User: A phenylalanine on a loop of the target lies between the heavy and light chains of this antibody Fv. The target is the tRNA threonylcarbamoyladenosine biosynthesis protein TsaE, from Spirosomataceae.

Target sequence: MSAVADEIIRIGSKIPIWTFEGNLGAGKTTLIKILAKKLGIIDPISSPTFSYVNEYDHKIFHFDCYRLQSVEEALDFGLEEYLDSGKMCWVEWPQIIESIIPLPKLEIVIEHAQNFSRNISVKTIN

Starting design: VH: EVKLEESGGGLVQPGGSMKLSCAASGFTDNNLVINWVRQSPEKGLEWVAEILSKAMDGAIYYAESVKERFTILRDDSKSSVYLQMNSLRAEDTGIYYCSRIGPRLVGGKVKTTIVWGAGTTVTVSS VL: DIQMTQSPTSLSASVGETVTITCRTSENIDNDLTWYQQKQGKSPQVLVYNANKLADGVPSRFSGSGSGTQYSLKINSLQPEDFGTYYCQHMSKYPLTFGGGTKLEIK

Backbone model:
């Protein structure tokens, strides 16, 4: 994962919105911890599954949309304001809010494979 | 003011069936993400099942103790989630709660709120 | 399954005392831990989520701490209304297991 994280950072260096998709337990949070460490983030990284939004070092907003019901629920708590803030945004499970995610974005897809392998794809969406 | 209200509990014989309802009000949409949690004196609180939004393919996860006997059903037109319980056993006796873990904007900050119903009692006894 | 071990199982304390309840997990849960308070005859209510974030409306005398596999709930200056049962729960992976509970009695 460390080499993949370096490539993600290289590709996404000027893209503020990164989305993370993948199977449950595919390692999205693990990859996010590696990315944060490589970017010099000091604040502890934790899953925002329950908190919906975490902020790290006043630099990065980290969202987990897994349990959101709708894009309307996201709008009700002001998610669009975060996405428009100019800070880096890392969005786990972006499917529900796809209609409000600004472009360009970096799309990261992680799929669990047999024997602890992972398939990771990274692409810019314009 | 979101609210959840369980109903459908009562006395049932071992091997019997029962359907619990979780009715939601005050939500901006009817695509509910709901947990079922039960409580007994012997086990305390026990997670039973969770249903996710349609954007998450309506995925449903069950505790191993109820898997293949319990089924979550969602009726978005009625803002309701149901728990169909079959092949009931004495150890299924307890108070059944539905709950929603959701985001809320409070004083300009995103906070997590958890809405619980008051519970409905299921007694499995000869 | 992640096993959640709460201690103590029960606790008696006087008004004004400080108490600490612990929750130990069988594997790292990355602070994905919630503390609930349940008063007799009522449904549970959230106190702390994400290990250390205070839920809306919860008095500041409650605080959560910990990381990895060990977490604590601290109640400063215990009040009569703090009587009840306390549970921890993780949301790290399915099943979303609870601790066994800690019954807090006021002397």
């Amino acid at each position: 994962m460390s080499a993949v994280a370096d490539e993600i950072i290289r590709i996404g260096s000027k893209i503020p919105i990164w989305t993370f998709e993948g199977n449950l337990g595919a390692g999205k949070t693990t990859l996010i911890k590696i990315l944060a460490k490589k970017l010099g983030i000091i604040d502890p990284i934790s899953s925002p599954t329950f908190s919906y939004v975490n902020e790290y070092d006043h630099k990065i907003f980290h969202f987990d949309c897994y349990r959101l019901q709708s894009v309307e629920e996201a709008l009700d708590f002001g998610l669009e304001e975060y996405l428009d803030s100019g800070k880096m945004c890392w969005v786990e499970w972006p499917q529900i809010i796809e209609s409000i995610i600004p472009l360009p974005k970096l799309e990261i897809v992680i799929e669990h494979a047999q024997n602890f392998s992972r398939n990771i794809s990274v692409k810019t969406i314009n | 003011e979101v609210k959840l209200e369980e109903s459908g509990g009562g006395l049932v014989q071992p091997g019997g069936s029962m359907k619990l309802s979780c009715a939601a009000s005050g939500f901006t949409d009817n695509n509910l993400v709901i947990n079922w949690v039960r409580q007994s004196p012997e086990k305390g609180l026990e997670w039973v099942a969770e249903i996710l939004s349609k954007a998450m393919d309506g995925a449903i996860y069950y505790a191993e103790s109820v898997k293949e006997r319990f089924t979550i059903l969602r009726d978005d037109s009625k803002s309701s989630v149901y728990l169909q319980m079959n092949s009931l056993r004495a150890e299924d006796t307890g108070i059944y709660y539905c709950s929603r873990i959701g985001p809320r904007l409070v004083g300009g900050k995103v906070k997590t709120t958890i809405v619980w119903g008051a519970g409905t009692t299921v007694t499995v006894s000869s | 399954d992640i096993q959640m071990t709460q201690s103590p199982t029960s606790l008696s304390a006087s008004v004004g005392e400080t108490v600490t309840i612990t929750c130990r997990t069988s594997e790292n849960i990355d602070n994905d831990l919630t503390w609930y308070q349940q008063k007799q005859g009522k449904s549970p209510q959230v106190l702390v989520y994400n290990a250390n974030k205070l839920a809306d409306g919860v008095p500041s005398r409650f605080s959560g701490s910990g990381s990895g596999t060990q977490y604590s709930l601290k109640i400063n200056s215990l009040q009569p209304e703090d009587f009840g049962t306390y549970y921890c729960q993780h949301m790290s992976k399915y099943p979303l297991t609870f601790g066994g509970g800690t019954k807090l009695e006021i002397k």

What surrounds that ring?

Advisor: Numbering each chain sequentially, it is target Phe50, surrounded by heavy-chain Ile101, Thr112 and Ile114 and light-chain Thr34, Tyr49 and Met91. The heavy chain also covers target Tyr66, Arg67 and Gln69 and a helix bearing target Glu73 and Phe77. Every structure and binding effect here comes from a computational model's assessment of the interface, not from measurement.

User: What happens with heavy-chain Phe27Gly and light-chain Asp30Tyr/Tyr49Arg/Asn50Glu?

Advisor: This round comes out behind in the prediction, so the starting design remains the parent, the best so far. Light-chain Glu50 gains hydrogen bonds to target Ser46 and Ser51. However, light-chain Tyr30 cannot keep the salt bridge to target Lys33, light-chain Arg49 retains target Phe50 but loses Ser51, and heavy-chain Gly27 has no ring to rest against target Gln69. Together, the losses may outweigh the gains.

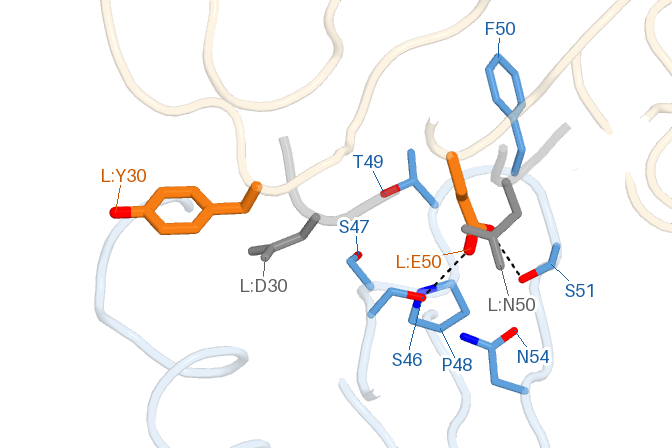
Light-chain Asn50Glu/Asp30Tyr, with old side chains gray, new ones orange, and target residues, including Ser46 and Ser51, blue. In every panel, a dashed line is a polar contact in that particular model; the description keeps to bonds found in a majority of the models.

User: How does heavy-chain Asp29Tyr/Leu52Asp fare?

Advisor: Predicted affinity is far lower, and the antibody cannot be reliably placed. In the parent, heavy-chain Asp29 hydrogen-bonds to target Ser70 and heavy-chain Leu52 lies against target Tyr66. Burying a carboxylate beside that ring could be costly, but the two mutations are not separated.

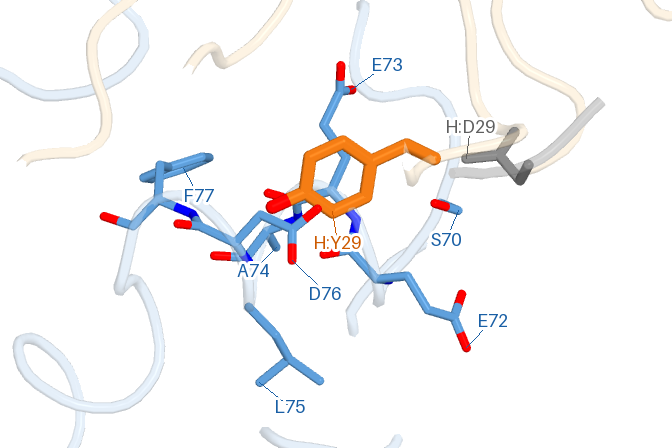
Heavy-chain Asp29Tyr laid onto the parent's pose, near target Ser70 and Glu73.

User: And heavy-chain Ser53Trp?

Advisor: The modelled interaction gets much weaker. This small CDR-H2 serine fits against target Gln69, and an indole probably needs more room than is available. The variant's own contacts are uncertain.

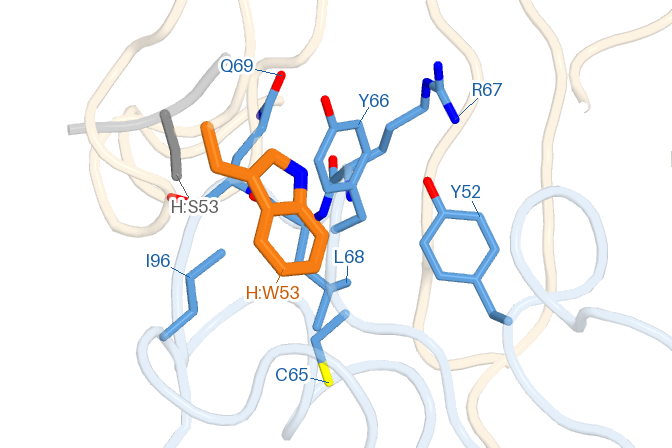
Heavy-chain Ser53Trp overlaid on the parent's pose, with target Leu68, Gln69 and Ile96.

User: What about heavy-chain Arg100Asp?

Advisor: It is predicted to be strongly deleterious, leaving no dependable binding arrangement. The CDR-H3 arginine forms a salt bridge with target Glu73 and hydrogen-bonds to target Gln69 and the backbone of target Arg67. Aspartate is shorter, cannot donate those bonds, and would likely repel the glutamate.

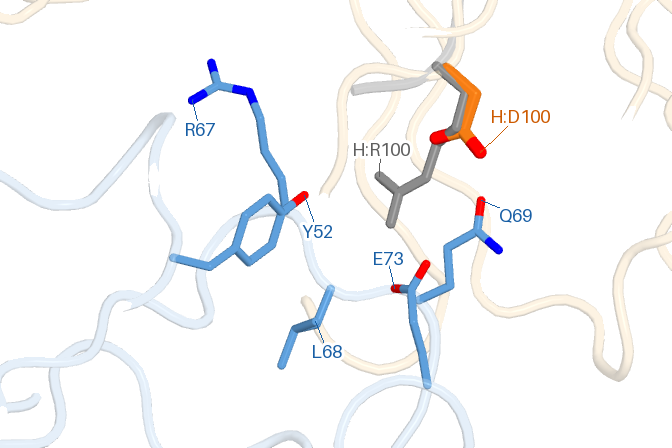
Heavy-chain Arg100Asp in the parent's pose, among target Arg67, Gln69 and Glu73.

User: What does heavy-chain Thr112Trp do with light-chain Asp32Ser?

Advisor: Predicted affinity decreases sharply. Heavy-chain Thr112 both touches target Phe50 and hydrogen-bonds to its backbone, whereas tryptophan only grazes it. Heavy-chain Ile101 also loses its backbone bond to target Tyr52, and heavy-chain Pro103 leaves target Leu68 and Glu73, suggesting that the bulk displaces CDR-H3. Light-chain position 32 makes little contact either way.

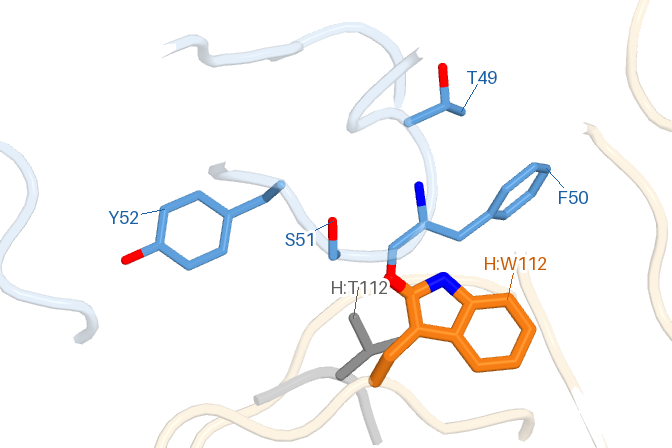
Heavy-chain Thr112Trp beside target Phe50, Ser51 and Tyr52.

User: And heavy-chain Leu105Arg with light-chain Asn31Phe?

Advisor: The pair comes out ahead in the prediction and becomes the parent. Heavy-chain Arg105 keeps the leucine's contact with target Phe77 and adds a salt bridge to target Glu81. Light-chain Phe31, in CDR-L1, covers target Pro44 and Ser46, where asparagine only brushes the serine. Either mutation could supply the gain.

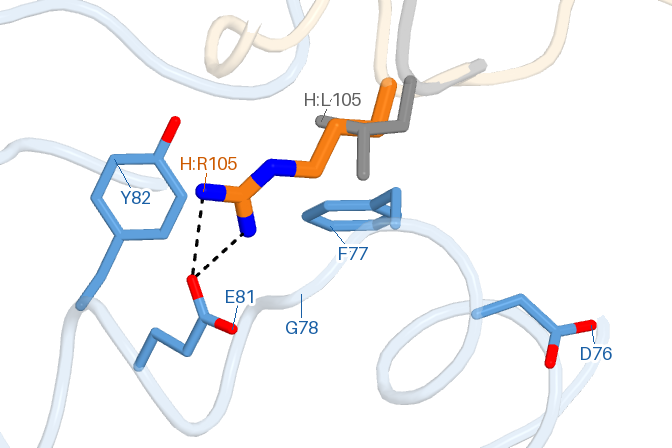
Heavy-chain Leu105Arg with target Phe77 and Glu81.

User: How about heavy-chain Phe27Thr/Arg100Tyr?

Advisor: Predicted affinity is much lower than the new parent's. Heavy-chain Tyr100 still meets target Gln69 and hydrogen-bonds to target Glu73, but the salt bridge and the hydrogen bonds to target Arg67 and Gln69 disappear. Heavy-chain position 27 gives up only a faint contact, so losing arginine is the likelier cause. New CDR-H3 contacts with target Tyr52 evidently do not compensate.

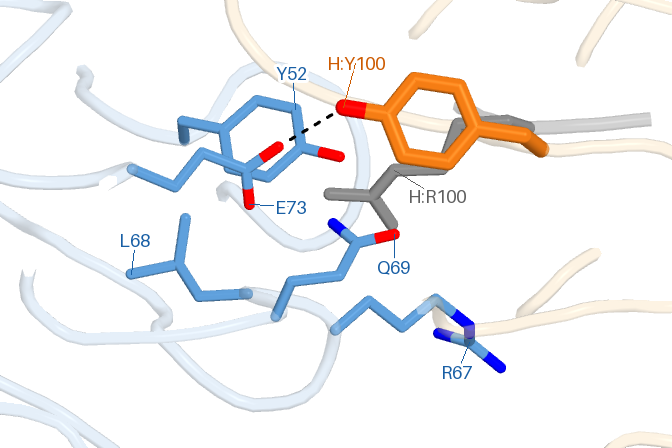
Heavy-chain Arg100Tyr among target Arg67, Gln69 and Glu73.

User: What follows from heavy-chain Thr28His/Ser53Leu and light-chain Asp32Tyr/Thr34Ile?

Advisor: The design falls far behind in the prediction, with no trustworthy placement. In the parent, heavy-chain Thr28 skims target Asp76, while light-chain Asp32 and Thr34 border target Phe50. Larger residues might crowd that ring, and heavy-chain Leu53 again adds bulk by target Gln69, but none is tested alone.

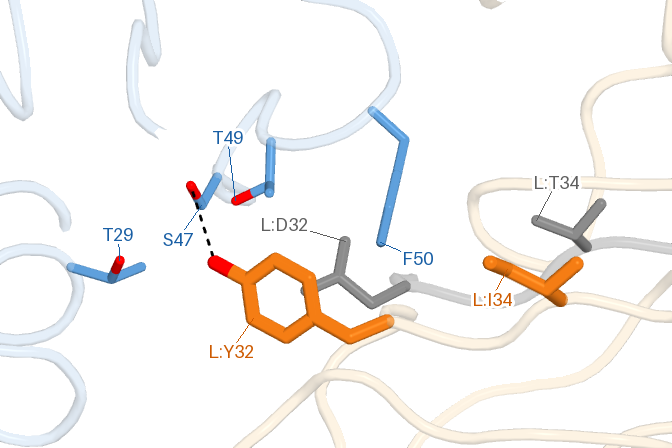
Light-chain Asp32Tyr/Thr34Ile near target Thr49 and Phe50.

User: And heavy-chain Val33Gln with light-chain Asp30Glu/Thr34Asp/Lys53Leu?

Advisor: These mutations are predicted to be highly deleterious together, and the complex is unresolved. Heavy-chain Val33 normally nestles against target Arg67 and Gln69, light-chain Asp30 pairs with target Lys33, and light-chain Lys53 hydrogen-bonds to target Asn54. Disturbing these while placing light-chain Asp34's charge beside target Phe50 offers several possible causes.

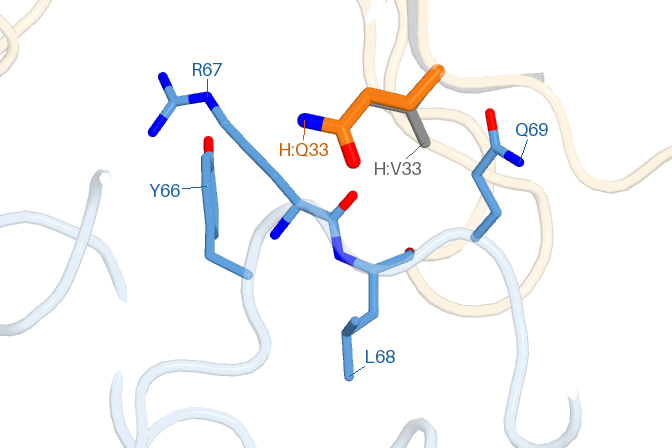
Heavy-chain Val33Gln superimposed on the parent's pose, by target Arg67 and Gln69.

User: What does light-chain Leu96Pro do?

Advisor: Predicted affinity increases, making this the parent. The CDR-L3 leucine scarcely reaches target Arg67, and proline makes no consistent contact. Heavy-chain Phe27 settles against target Gln69, while heavy-chain Met56 loses target Ile96 and light-chain Met91 loses target Arg67. These contacts do not explain the gain.

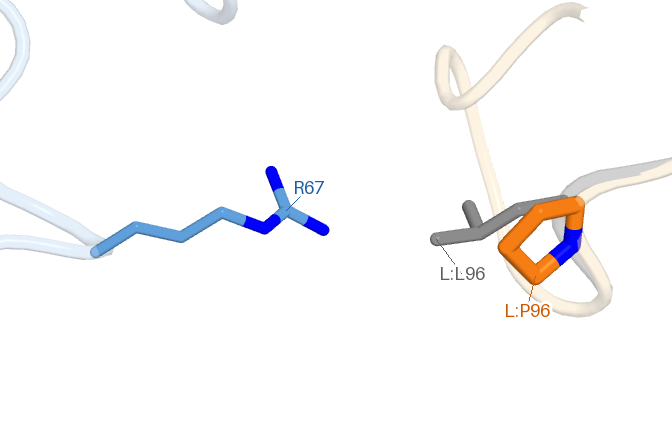
Light-chain Leu96Pro near target Arg67.

User: How does heavy-chain Ile101Leu fare with light-chain Phe31Tyr?

Advisor: The modelled interaction gets far weaker, and no convincing pose emerges. Heavy-chain Ile101 sits against target Phe50 while its backbone bonds to target Tyr52, so moving the side-chain branch might upset both. The light-chain mutation adds a hydroxyl to the ring over target Pro44 and Ser46. This round cannot apportion the loss.

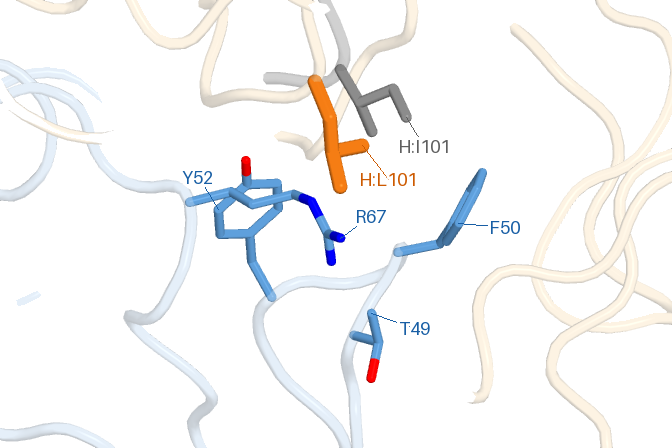
Heavy-chain Ile101Leu laid onto the parent's pose, with target Phe50 and Tyr52.

User: And heavy-chain Ile101Thr with light-chain Asp30Lys?

Advisor: Predicted affinity decreases greatly, with the binding geometry undetermined. Threonine keeps isoleucine's branch point but offers target Phe50 less nonpolar surface. Lysine replaces the acidic partner of target Lys33 with a like charge. Both could hurt.

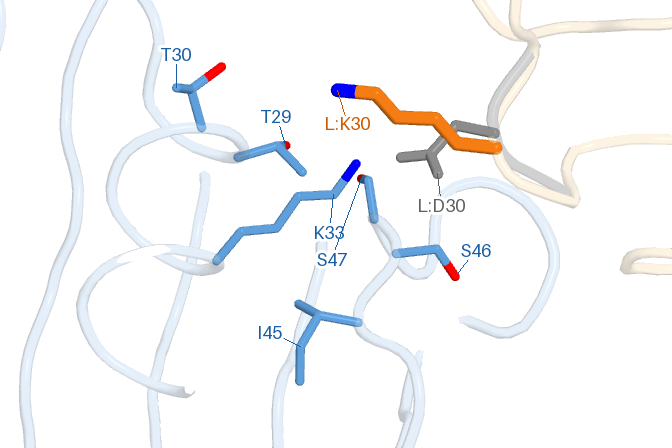
Light-chain Asp30Lys in the parent's pose, near target Lys33 and Ser46.

User: What about heavy-chain Asp29Pro/Asn31Arg/Arg100Phe with light-chain Asp30Arg?

Advisor: This set comes out far behind in the prediction and yields no credible complex. It replaces the residues that hydrogen-bond to target Ser70 and the Gln69 backbone, along with the salt-bridge partners of target Glu73 and Lys33. Probably too much polar complementarity goes at once.

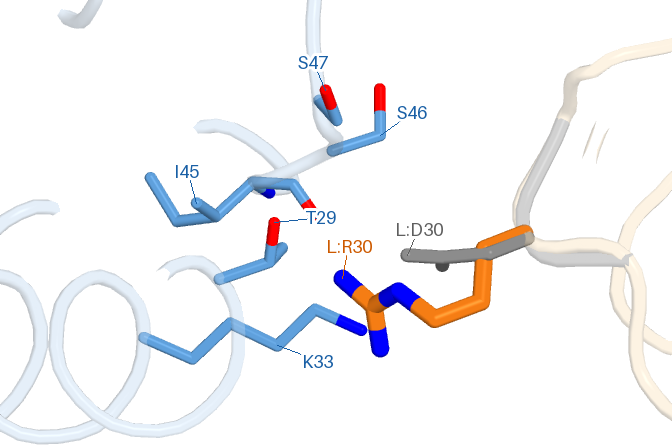
Light-chain Asp30Arg overlaid on the parent's pose, beside target Lys33 and Ser46.

User: What happens with heavy-chain Gly102Val/Ile114Val and light-chain Phe31Tyr/Pro96Leu?

Advisor: The modelled interaction gets stronger, and all four carry forward, restoring light-chain Leu96. Local contacts change little: heavy-chain Val102 grazes target Tyr52, heavy-chain Val114 stays against target Phe50, and light-chain Tyr31 still covers target Pro44 and Ser46. Elsewhere, heavy-chain Thr28, Glu50 and Met56 gain contact with target Glu72, Arg67 and Ile96 respectively, while CDR-H3 loses contact with target Leu68 and a bond to the target Phe77 backbone. The interface may settle differently, though no single mutation earns the credit. Tolerance of tyrosine here points to heavy-chain Ile101Leu as the likelier problem earlier.

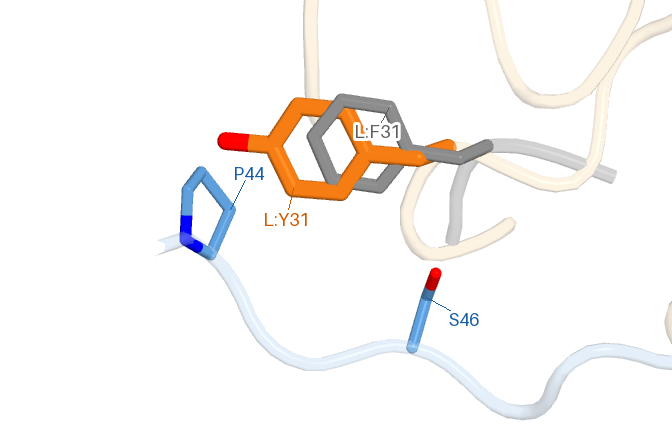
Light-chain Phe31Tyr with target Pro44 and Ser46.

User: And heavy-chain Lys109Tyr?

Advisor: It is predicted to be neutral, so the parent stays. Both side chains only skim target Tyr82, which suggests a peripheral position.

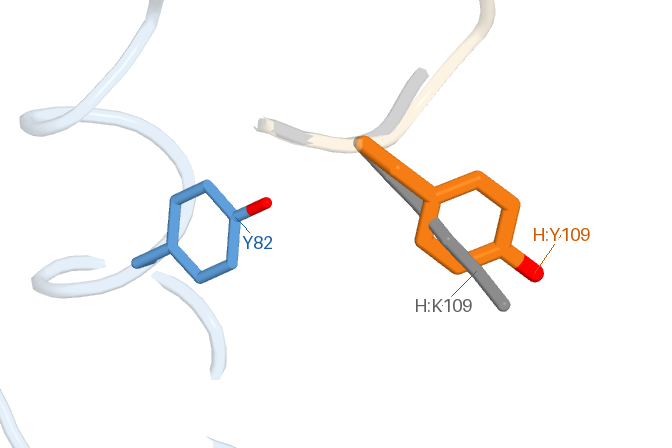
Heavy-chain Lys109Tyr near target Tyr82.

User: How about heavy-chain Val110Pro with light-chain Tyr94His?

Advisor: Predicted affinity is about the same, and neither is kept. Proline retains target Phe77 and Tyr82 but loses target Val53 and the backbone bond to target Tyr82. Histidine largely gives up target Leu24 and Tyr66, and heavy-chain Thr112 loses its hold on target Phe50. New contacts may compensate, including a hydrogen bond from heavy-chain Tyr61 to target Tyr66.

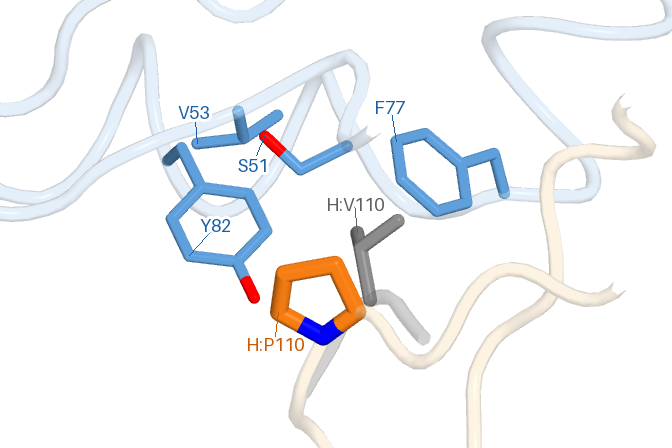
Heavy-chain Val110Pro among target Val53, Phe77 and Tyr82.

User: What does heavy-chain Arg105Ser do?

Advisor: It comes out level in the prediction, leaving the parent unchanged. Serine still touches target Phe77 but loses the salt bridge to target Glu81. That bridge therefore looks dispensable here, hinting that the aromatic at light-chain position 31 matters more in the earlier paired gain.

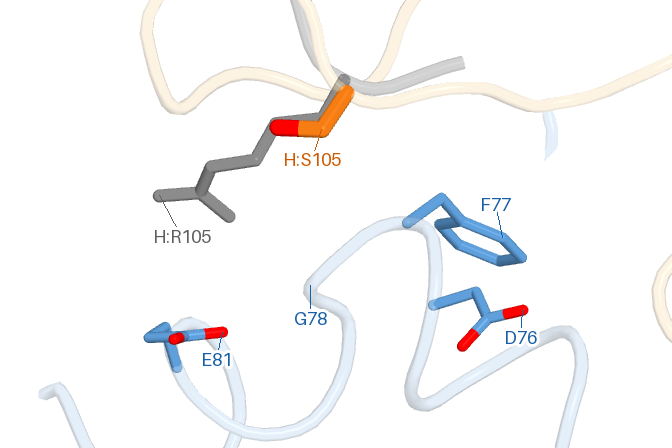
Heavy-chain Arg105Ser with target Phe77 and Glu81.

User: Which design is best overall?

Advisor: The one carrying heavy-chain Gly102Val/Leu105Arg/Ile114Val and light-chain Asn31Tyr. Its predicted affinity is far higher than the starting design's, and its interface is confidently modelled.

Final design: VH: EVKLEESGGGLVQPGGSMKLSCAASGFTDNNLVINWVRQSPEKGLEWVAEILSKAMDGAIYYAESVKERFTILRDDSKSSVYLQMNSLRAEDTGIYYCSRIVPRRVGGKVKTTVVWGAGTTVTVSS VL: DIQMTQSPTSLSASVGETVTITCRTSENIDYDLTWYQQKQGKSPQVLVYNANKLADGVPSRFSGSGSGTQYSLKINSLQPEDFGTYYCQHMSKYPLTFGGGTKLEIK

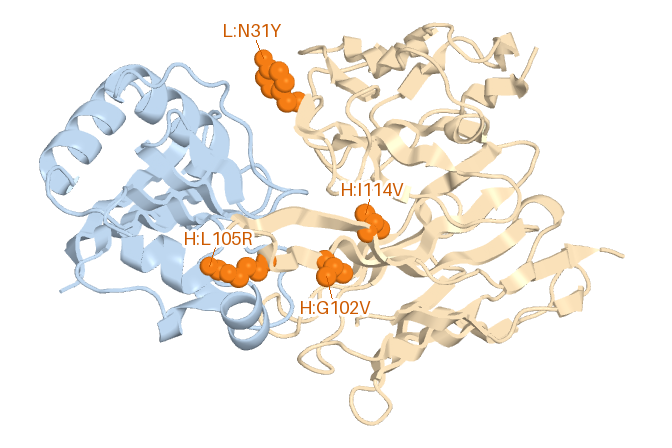
The final complex, target pale blue and binder pale orange, with side chains that differ from the start as orange spheres.

User: What does this target want from a binder?

Advisor: The predictions favor a close, largely nonpolar fit around target Phe50, with heavy-chain Ile101, a compact heavy-chain Thr112, and valine or isoleucine at heavy-chain position 114. They strongly favor heavy-chain Arg100, whose charge and hydrogen-bond donors suit target Glu73 and the Arg67 backbone, and a small residue at heavy-chain position 53 beside target Gln69.

On less direct evidence from combined mutations, they favor an acid at light-chain position 30 facing target Lys33, an aromatic at light-chain position 31 over target Pro44, and a hydrophobic residue at heavy-chain position 52 against target Tyr66. Heavy-chain positions 105, 109 and 110 and light-chain position 94 appear more forgiving. The predictions argue against adding bulk at heavy-chain positions 53 and 112, replacing heavy-chain Arg100 or Ile101, and confronting target Lys33 or Glu73 with a like charge.